User: A tryptophan flanked by a phenylalanine and a lysine marks the site on flagellin where this nanobody is modelled to sit.

The target sequence is: MSGNEQIVNAYFEPADNIPIELDQNKTQDKIKFGVEARICAVSVSHGNNDYVIVSLKKPEDTRPFWKAKFESGLNGQIFIQPIPKNGLTELEVSIEPKEGTQIADSVIVNISYI

The starting nanobody is: QVQLVESGGGLVQAGGSLRLSCAASGFTYPPFAFYWYRQAPGKEREWVAAIFLQDDITEYADSVKGRFTISRDNAKNTVYLQMNSLKPEDTAVYYCYVKGPDNYWGQGTQVTVSA

Here is the predicted structure of the unmutated complex.
């Protein structure tokens, strides 16, 4: 099924990928890209019973620039315009449980960047 | 051109309510989050509330939790700030701010809360 791959390739350059593992004991991590990078996709894999919230933040900022809920399984978001526009050299990735729940299983967050 | 137009400010007595609106237009790409900030005379601009548009996740500064509610109308690209139980210390110019591929500020709307 090449149709979706062709559409994605037509809008994006090939991306690099960095997976990180987070859990209740390590709810955030920082990625150092080694270059000025822009995020083109986030994919999240986890087996928790409830959704997990994933946040993206520049380490120097006080507030995230993006947050979303990720249901159990493998789910993702593609950014048609890679973010942030001016790029970043480091990215802070954080997870939070749904209010009133716990993160019982690890959460794999993969950051695709160019 | 992206435009953010705040409205709904005014003069209100302590204990009263106001609803601010931020009408957004001109985006080439969908924004990711809207924020309300405020600036009192002689003070730095401070964050008040945020809504992250992917899933309508909301956050509030401690000083306004339980009194203020941020919400949006998806069809109109309009964000609201419902302000209840207003106090004199809430007096400020309130600014809408949007984050996306680019970031933009609104012009502000004055809120004045009298004792």
């Amino acid at each position: 099924m090449s149709g979706n791959e062709q559409i994605v390739n037509a809008y994006f350059e090939p991306a690099d990928n960095i997976p990180i593992e987070l859990d209740q004991n390590k709810t955030q991590d920082k990625i150092k890209f080694g270059v000025e990078a822009r995020i083109c996709a986030v994919s999240v894999s986890h087996g928790n019973n409830d959704y997990v919230i994933v946040s993206l933040k520049k380490p120097e900022d006080t507030r995230p620039f993006w947050k979303a809920k990720f249901e159990s399984g493998l789910n993702g978001q593609i950014f048609i315009q890679p973010i942030p526009k001016n790029g970043l050299t480091e990215l802070e990735v954080s997870i939070e449980p749904k209010e009133g729940t716990q993160i019982a299983d690890s959460v794999i967050v993969n950051i695709s960047y160019i | 051109q992206v435009q953010l137009v705040e409205s709904g400010g005014g003069l209100v007595q302590a204990g009263g309510s106001l609803r601010l609106s931020c009408a957004a237009s001109g985006f080439t790409y969908p924004p990711f989050a809207f924020y309300w900030y405020r600036q009192a005379p002689g003070k730095e601009r401070e964050w008040v509330a945020a809504i992250f548009l992917q899933d309508d996740i909301t956050e509030y500064a401690d000083s306004v939790k339980g009194r203020f509610t941020i919400s949006r109308d998806n069809a109109k690209n309009t964000v609201y700030l419902q302000m209840n139980s207003l106090k004199p210390e809430d007096t400020a110019v309130y600014y809408c701010y949007v984050k996306g591929p680019d970031n933009y500020w609104g012009q502000g709307t004055q809120v004045t809360v009298s004792a």

How do they meet?

Reply: That tryptophan, target W66, lies against binder F32 in CDR1 and F52 in CDR2, while CDR3 reaches the target loop from Q81 to K85. Numbering is sequential along each chain, not by an antibody scheme. Every structure and binding effect here is computed, and none is measured. Each round makes substitutions in the template, the best binder so far.

User: The first round combines Y29F, A33T and K99T. Binder Y29 rests on target Q81, while A33 grazes target F65 and K99 lies against it. What happens to binding?

Reply: It is predicted to improve. Both threonines hydrogen-bond to the backbone of target F65, and binder F29 touches target I80 as well as Q81. Binder P101 also gains a backbone hydrogen bond with target K85. Short hydroxyl side chains plausibly suit the exposed strand backbone, though no substitution can be credited alone. All three enter the template.

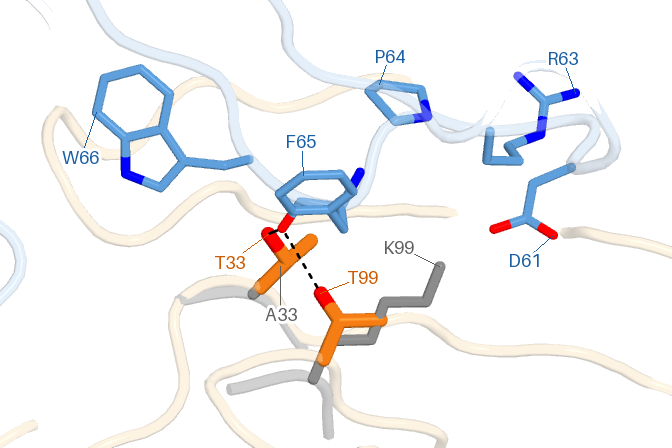
K99T and A33T near target P64, F65 and W66, with old side chains gray, new ones orange and target residues blue. Only one of the repeated predictions is pictured each time, with dashes for its possible hydrogen bonds; the text goes by what most predictions agree on, which may be fewer bonds.

User: Binder D55 and T99 hydrogen-bond to the backbone of target K69 and F65 respectively, and binder D102 forms a salt bridge with target K85. Does a D55G, T99S and D102P variant hold on more tightly?

Reply: Seemingly not; its predicted grip loosens sharply, and no reliable pose emerges. Glycine adds flexibility and proline restricts the backbone, so altered loop shapes may contribute.

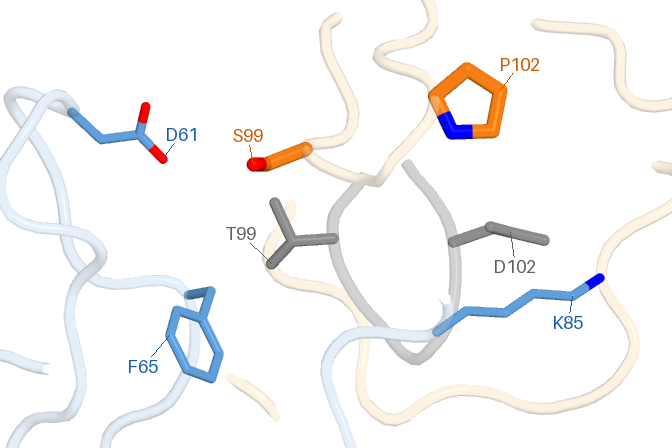
T99S and D102P with target D61, F65 and K85.

User: Binder I57 nestles among target I53, K67, A68 and K69. Describe how I57L binds compared with the template.

Reply: It is predicted to bind about as the template does. Leucine reaches the same residues, suggesting that a similarly sized hydrocarbon serves equally well. The template keeps I57.

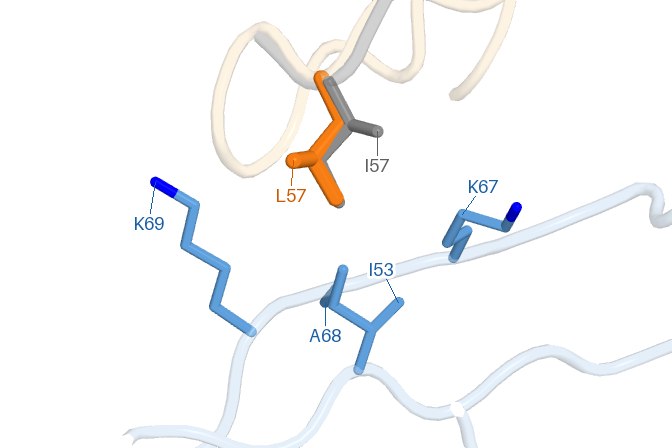
I57L among target I53, K67, A68 and K69.

User: Binder F32 touches target W66, F79 and I83; Y35 meets target R63 and bonds to the P64 backbone; D102 pairs with target K85. How do F32W, Y35D and D102M fare together?

Reply: About equally, by prediction. Binder W32 covers target F65, W66 and F79, while D35 and M102 only brush the target. Binder Q54 gains contact with target W66, but several hydrogen bonds disappear. The larger ring may offset the losses. The template stays.

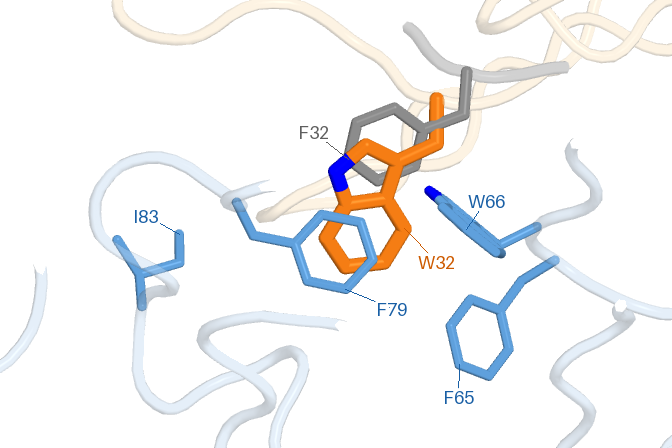
F32W beside target F65, W66, F79 and I83.

User: Binder F52 lies against target P64, W66 and K67, while Y35 and D55 bond to the target backbone. What happens with Y35I, F52V and D55N?

Reply: Predicted binding gets much weaker, with no dependable placement. Replacing two aromatic rings with smaller branched side chains probably leaves gaps, though the individual effects cannot be separated.

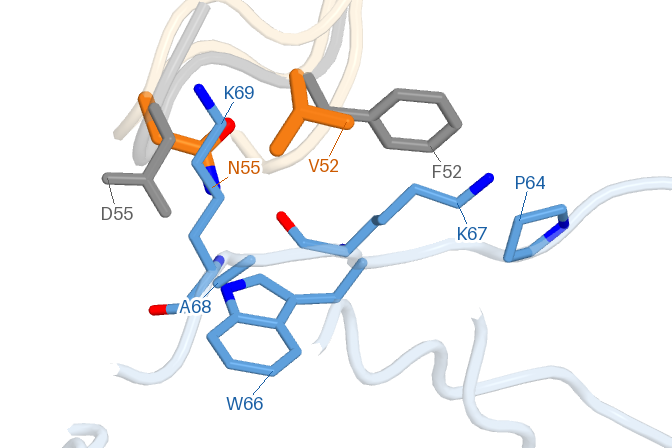
D55N and F52V overlaid on the template's pose, near target P64, W66 and K69.

User: Binder E59 pairs with target K67, close to the like-charged target E96. Binder F32 sits by target W66, and D102 by target K85. Do F32L, E59M and D102F tighten the hold?

Reply: Seemingly not; the computed hold is far looser and the pose uncertain. Removing two acids that face lysines, along with an aromatic ring, may cost both charge attraction and packing.

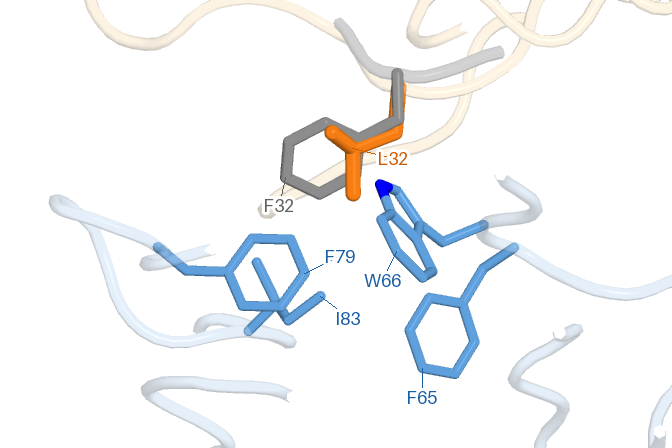
F32L overlaid on the template's pose, with target F65, W66, F79 and I83.

User: F52T, E59D and D102E change the ring against target W66 and the acids paired with target K67 and K85. Describe how this variant binds.

Reply: It is predicted to bind much more weakly than the template, and cannot be placed reliably. Both negative charges survive, so the lost ring or the acids' altered reach is a likelier cause.

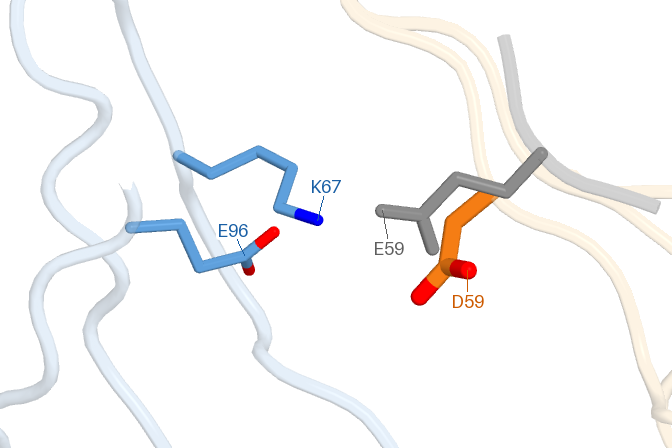
E59D with target K67 and E96.

User: Binder Y35 leans on target R63 and hydrogen-bonds to the backbone of target P64. Briefly, how does Y35W fare?

Reply: It fares worse in the prediction. Tryptophan still meets target R63 but lacks the hydrogen bond. Binder T99 also loses target F65, and binder P101 its backbone bond to target K85. Since the Y35D combination tolerates losing tyrosine's bond, the extra bulk may be the problem, nudging CDR3 away.

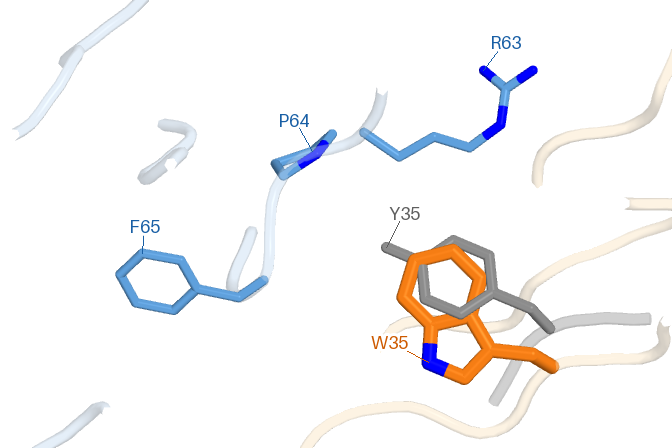
Y35W beside target R63, P64 and F65.

User: Binder P101 touches target Q81 and shares a backbone hydrogen bond with target K85. What happens if we go with P101Y?

Reply: Predicted binding improves greatly. Tyrosine keeps that bond and spreads across target Q81, I83 and K85. Its broad ring probably covers more of this loop, outweighing the loss of binder T99's hydrogen bond to target F65. Y101 joins the template.

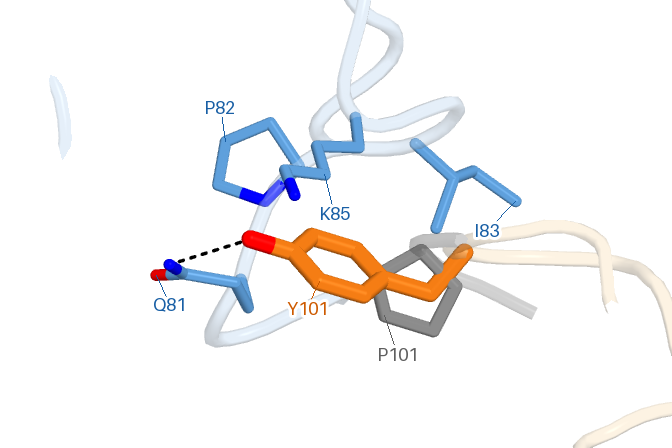
P101Y with target Q81, P82, I83 and K85.

User: Binder F32 and F52 both contact target W66, and D102 pairs with target K85. Does a F32K, F52P and D102W variant grip more tightly?

Reply: Seemingly not; its modelled grip is far weaker, with no trustworthy pose. A charge on a hydrophobic patch and a proline in place of an aromatic ring are both plausible causes.

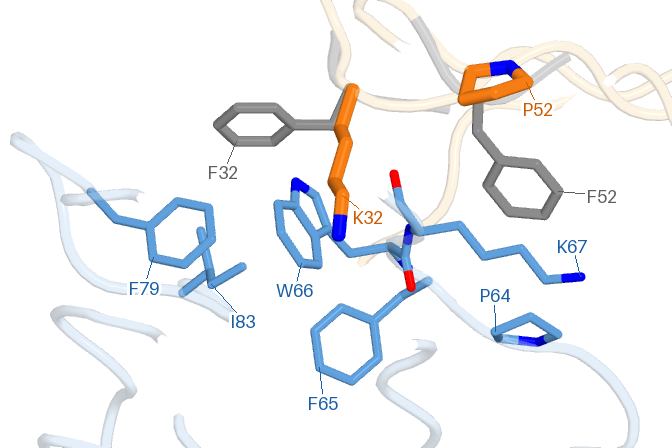
F32K and F52P overlaid on the template's pose, around target P64, W66, F79 and I83.

User: F52R alone replaces the ring against target P64, W66 and K67. Describe its binding relative to the template.

Reply: It is expected to bind far more weakly, and its position is unresolved. This isolates binder position 52 as sensitive. Arginine probably fits the ring's space poorly, and it brings positive charge toward target K67.

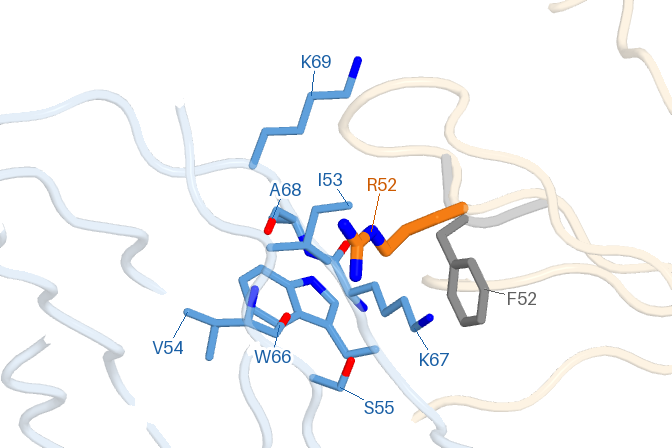
F52R overlaid on the template's pose, near target I53, W66, K67 and K69.

User: Binder T28 has no steady contact, F52 meets target P64, W66 and K67, and binder Y101 covers target Q81, I83 and K85. How do T28P, F52N and Y101L fare?

Reply: Far worse, by prediction, with no clear pose to inspect. Losing aromatic surface in both CDR2 and CDR3 is a reasonable explanation, while the proline's effect is unknown.

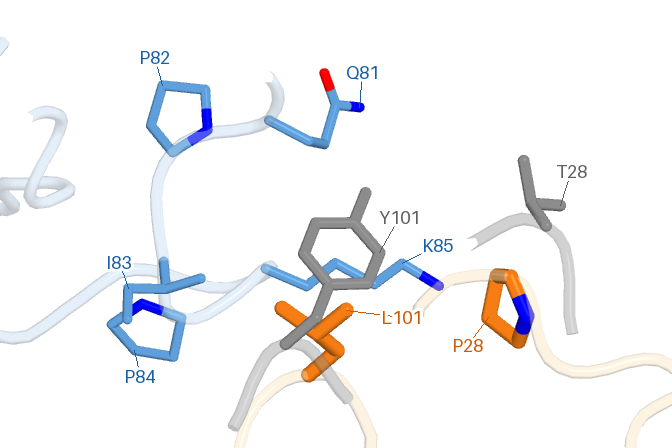
Y101L and T28P overlaid on the template's pose, with target Q81 through K85.

User: I57A shortens the side chain lying among target I53, K67, A68 and K69. What happens to binding?

Reply: It gets much weaker in the prediction, and no convincing pose remains. Alanine is probably too short to fill the space that isoleucine and leucine both occupy.

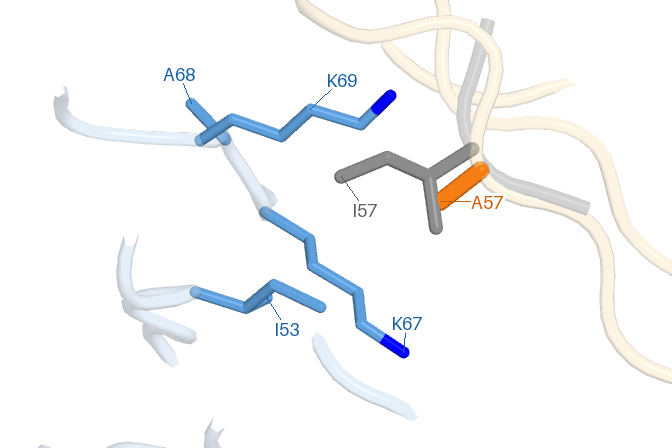
I57A with target I53, K67, A68 and K69.

User: Does I57K, replacing that same isoleucine between target K67 and K69, hold on more tightly?

Reply: Seemingly not; its predicted grip loosens greatly, again without a settled pose. Length alone appears insufficient. The target lysines offer hydrocarbon stems for packing, but their charged tips would repel another lysine.

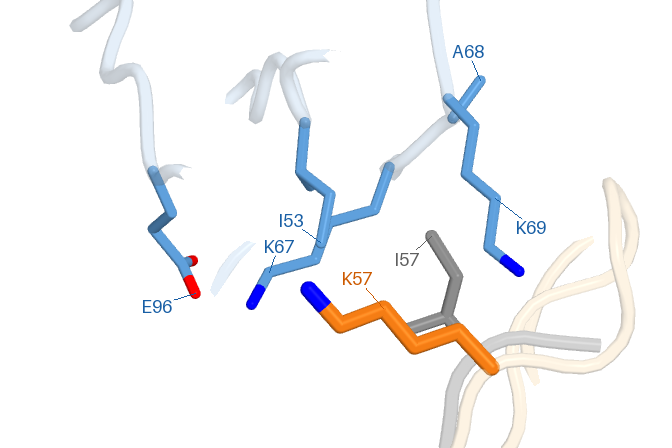
I57K overlaid on the template's pose, near target I53, K67, K69 and E96.

User: F52M puts a flexible hydrophobic chain where the ring touches target P64, W66 and K67. Describe how it binds.

Reply: Much more weakly than the template, as computed. Methionine keeps only target K67. Binder T33 loses its hydrogen bond, and binder Q54 and I57 lose contact with target A68 and K67 respectively. The flat, rigid ring seems to support neighbouring contacts in a way hydrophobicity alone cannot.

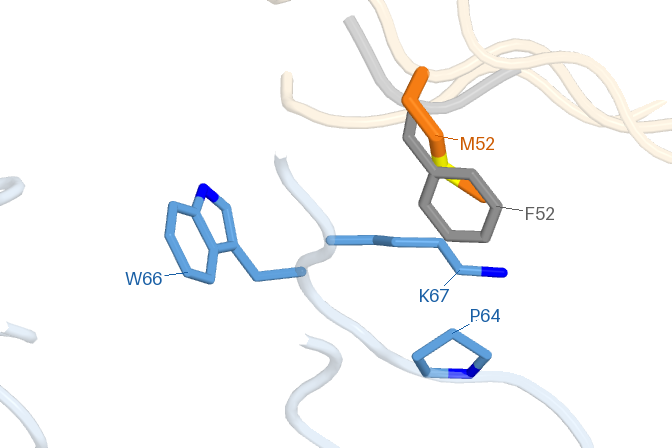
F52M beside target P64, W66 and K67.

User: Binder T33 hydrogen-bonds to the backbone of target F65. How does T33D fare?

Reply: It is predicted to fare far worse. Aspartate only skims target F65 and W66, and binder F32 comes away from target W66, F79 and I83, although binder G100 gains a backbone bond to target F65. A charged group is probably costly to bury here, disturbing the adjacent aromatic packing.

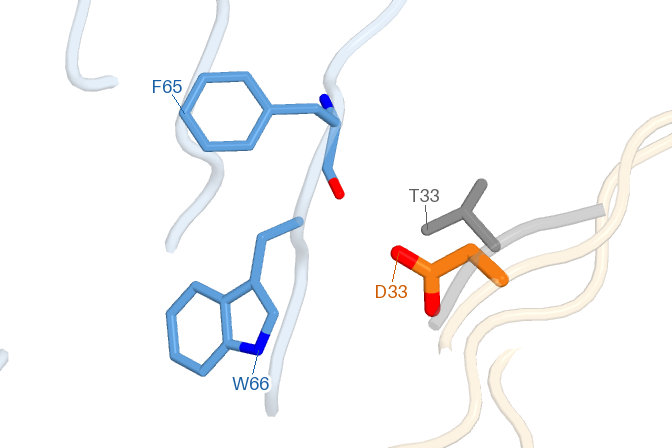
T33D with target F65 and W66.

User: Binder F52 rests on target P64, W66 and K67, D55 bonds to the target K69 backbone, and D102 pairs with target K85. What happens with F52W, D55F and D102V?

Reply: Computed binding gets much weaker. Binder W52 keeps the same neighbours, F55 touches target A68 and K69, and V102 touches target K85. The hydrogen bond and salt bridge vanish, and binder Q54 leaves target A68. Removing two acids near lysines or crowding position 52 could be responsible.

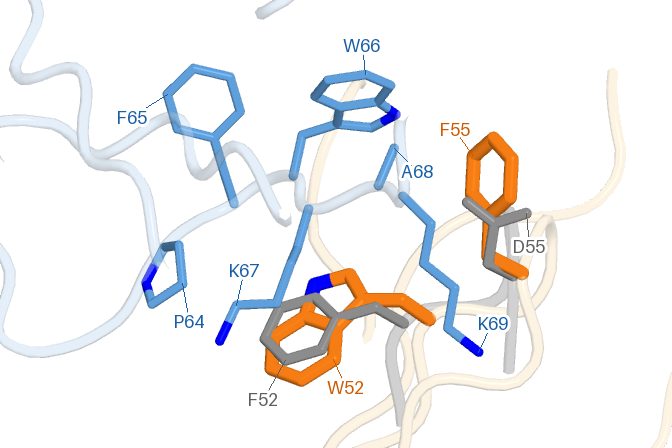
F52W and D55F along target P64 through K69.

User: Binder F32 meets target W66, F79 and I83, E59 now forms salt bridges with target R63 and K67, and T99 touches target F65. Do F32L, E59R and T99H strengthen the grip?

Reply: Seemingly not; the predicted grip is far weaker and the pose unreliable. Arginine would face two positive residues, making repulsion plausible, though the other substitutions may also spoil the fit.

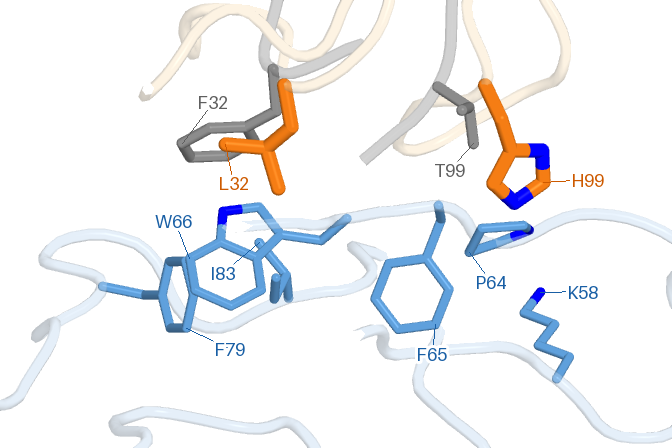
T99H and F32L overlaid on the template's pose, near target F65, W66, F79 and I83.

User: Binder D55 touches target K69 and hydrogen-bonds to its backbone. Describe how D55E binds.

Reply: It is predicted to bind much as the template does. Glutamate makes no steady contact, but binder Q54 takes over at target K69, giving up its bond to target Q77. Binder F29 gains target I80, while binder F52 and I57 lose target W66 and A68 respectively. These exchanges may roughly cancel, and the template keeps D55.

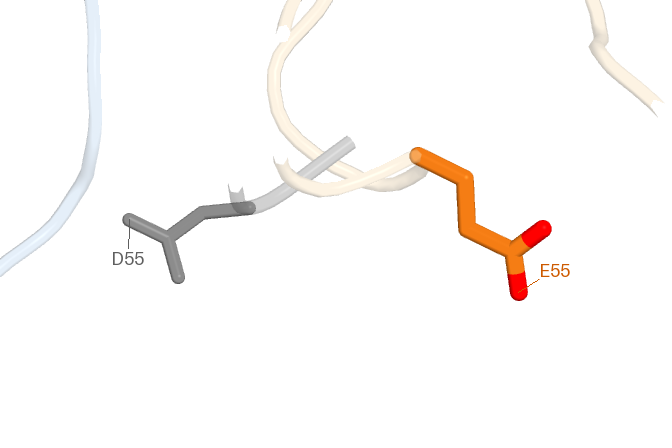
D55E, with the template overlaid on the variant's pose.

User: Which design comes out best overall?

Reply: The one carrying Y29F, A33T, K99T and P101Y. It is predicted to bind far better than the start, with a confidently modelled interface.

Its sequence is: QVQLVESGGGLVQAGGSLRLSCAASGFTFPPFTFYWYRQAPGKEREWVAAIFLQDDITEYADSVKGRFTISRDNAKNTVYLQMNSLKPEDTAVYYCYVTGYDNYWGQGTQVTVSA

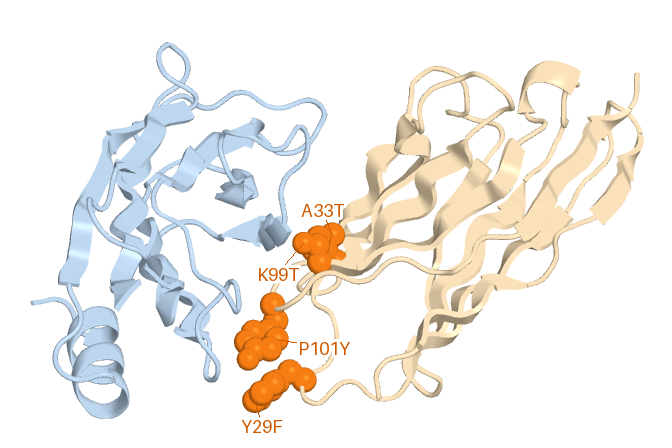
The whole final complex, with the target pale blue, the binder pale orange and side chains that differ from the start as orange spheres.

User: What does this target want from a binder?

Reply: The predictions favor aromatic rings at binder positions 32 and 52 around target W66, and tyrosine at 101 across target Q81, I83 and K85. Position 52 does best with phenylalanine, as every variant replacing it ranks far lower. Position 57 suits isoleucine or leucine. Threonines at 33 and 99 fit beside target F65, though their benefit appears only together with Y29F.

Acids at binder positions 55, 59 and 102 complement target R63, K67, K69 and K85. That evidence comes mostly from combined substitutions, and one variant drops the salt bridge at 102 without a predicted net loss.

The predictions argue against positive charge at binder position 52 or 57, alanine at 57, aspartate at 33 and tryptophan at 35.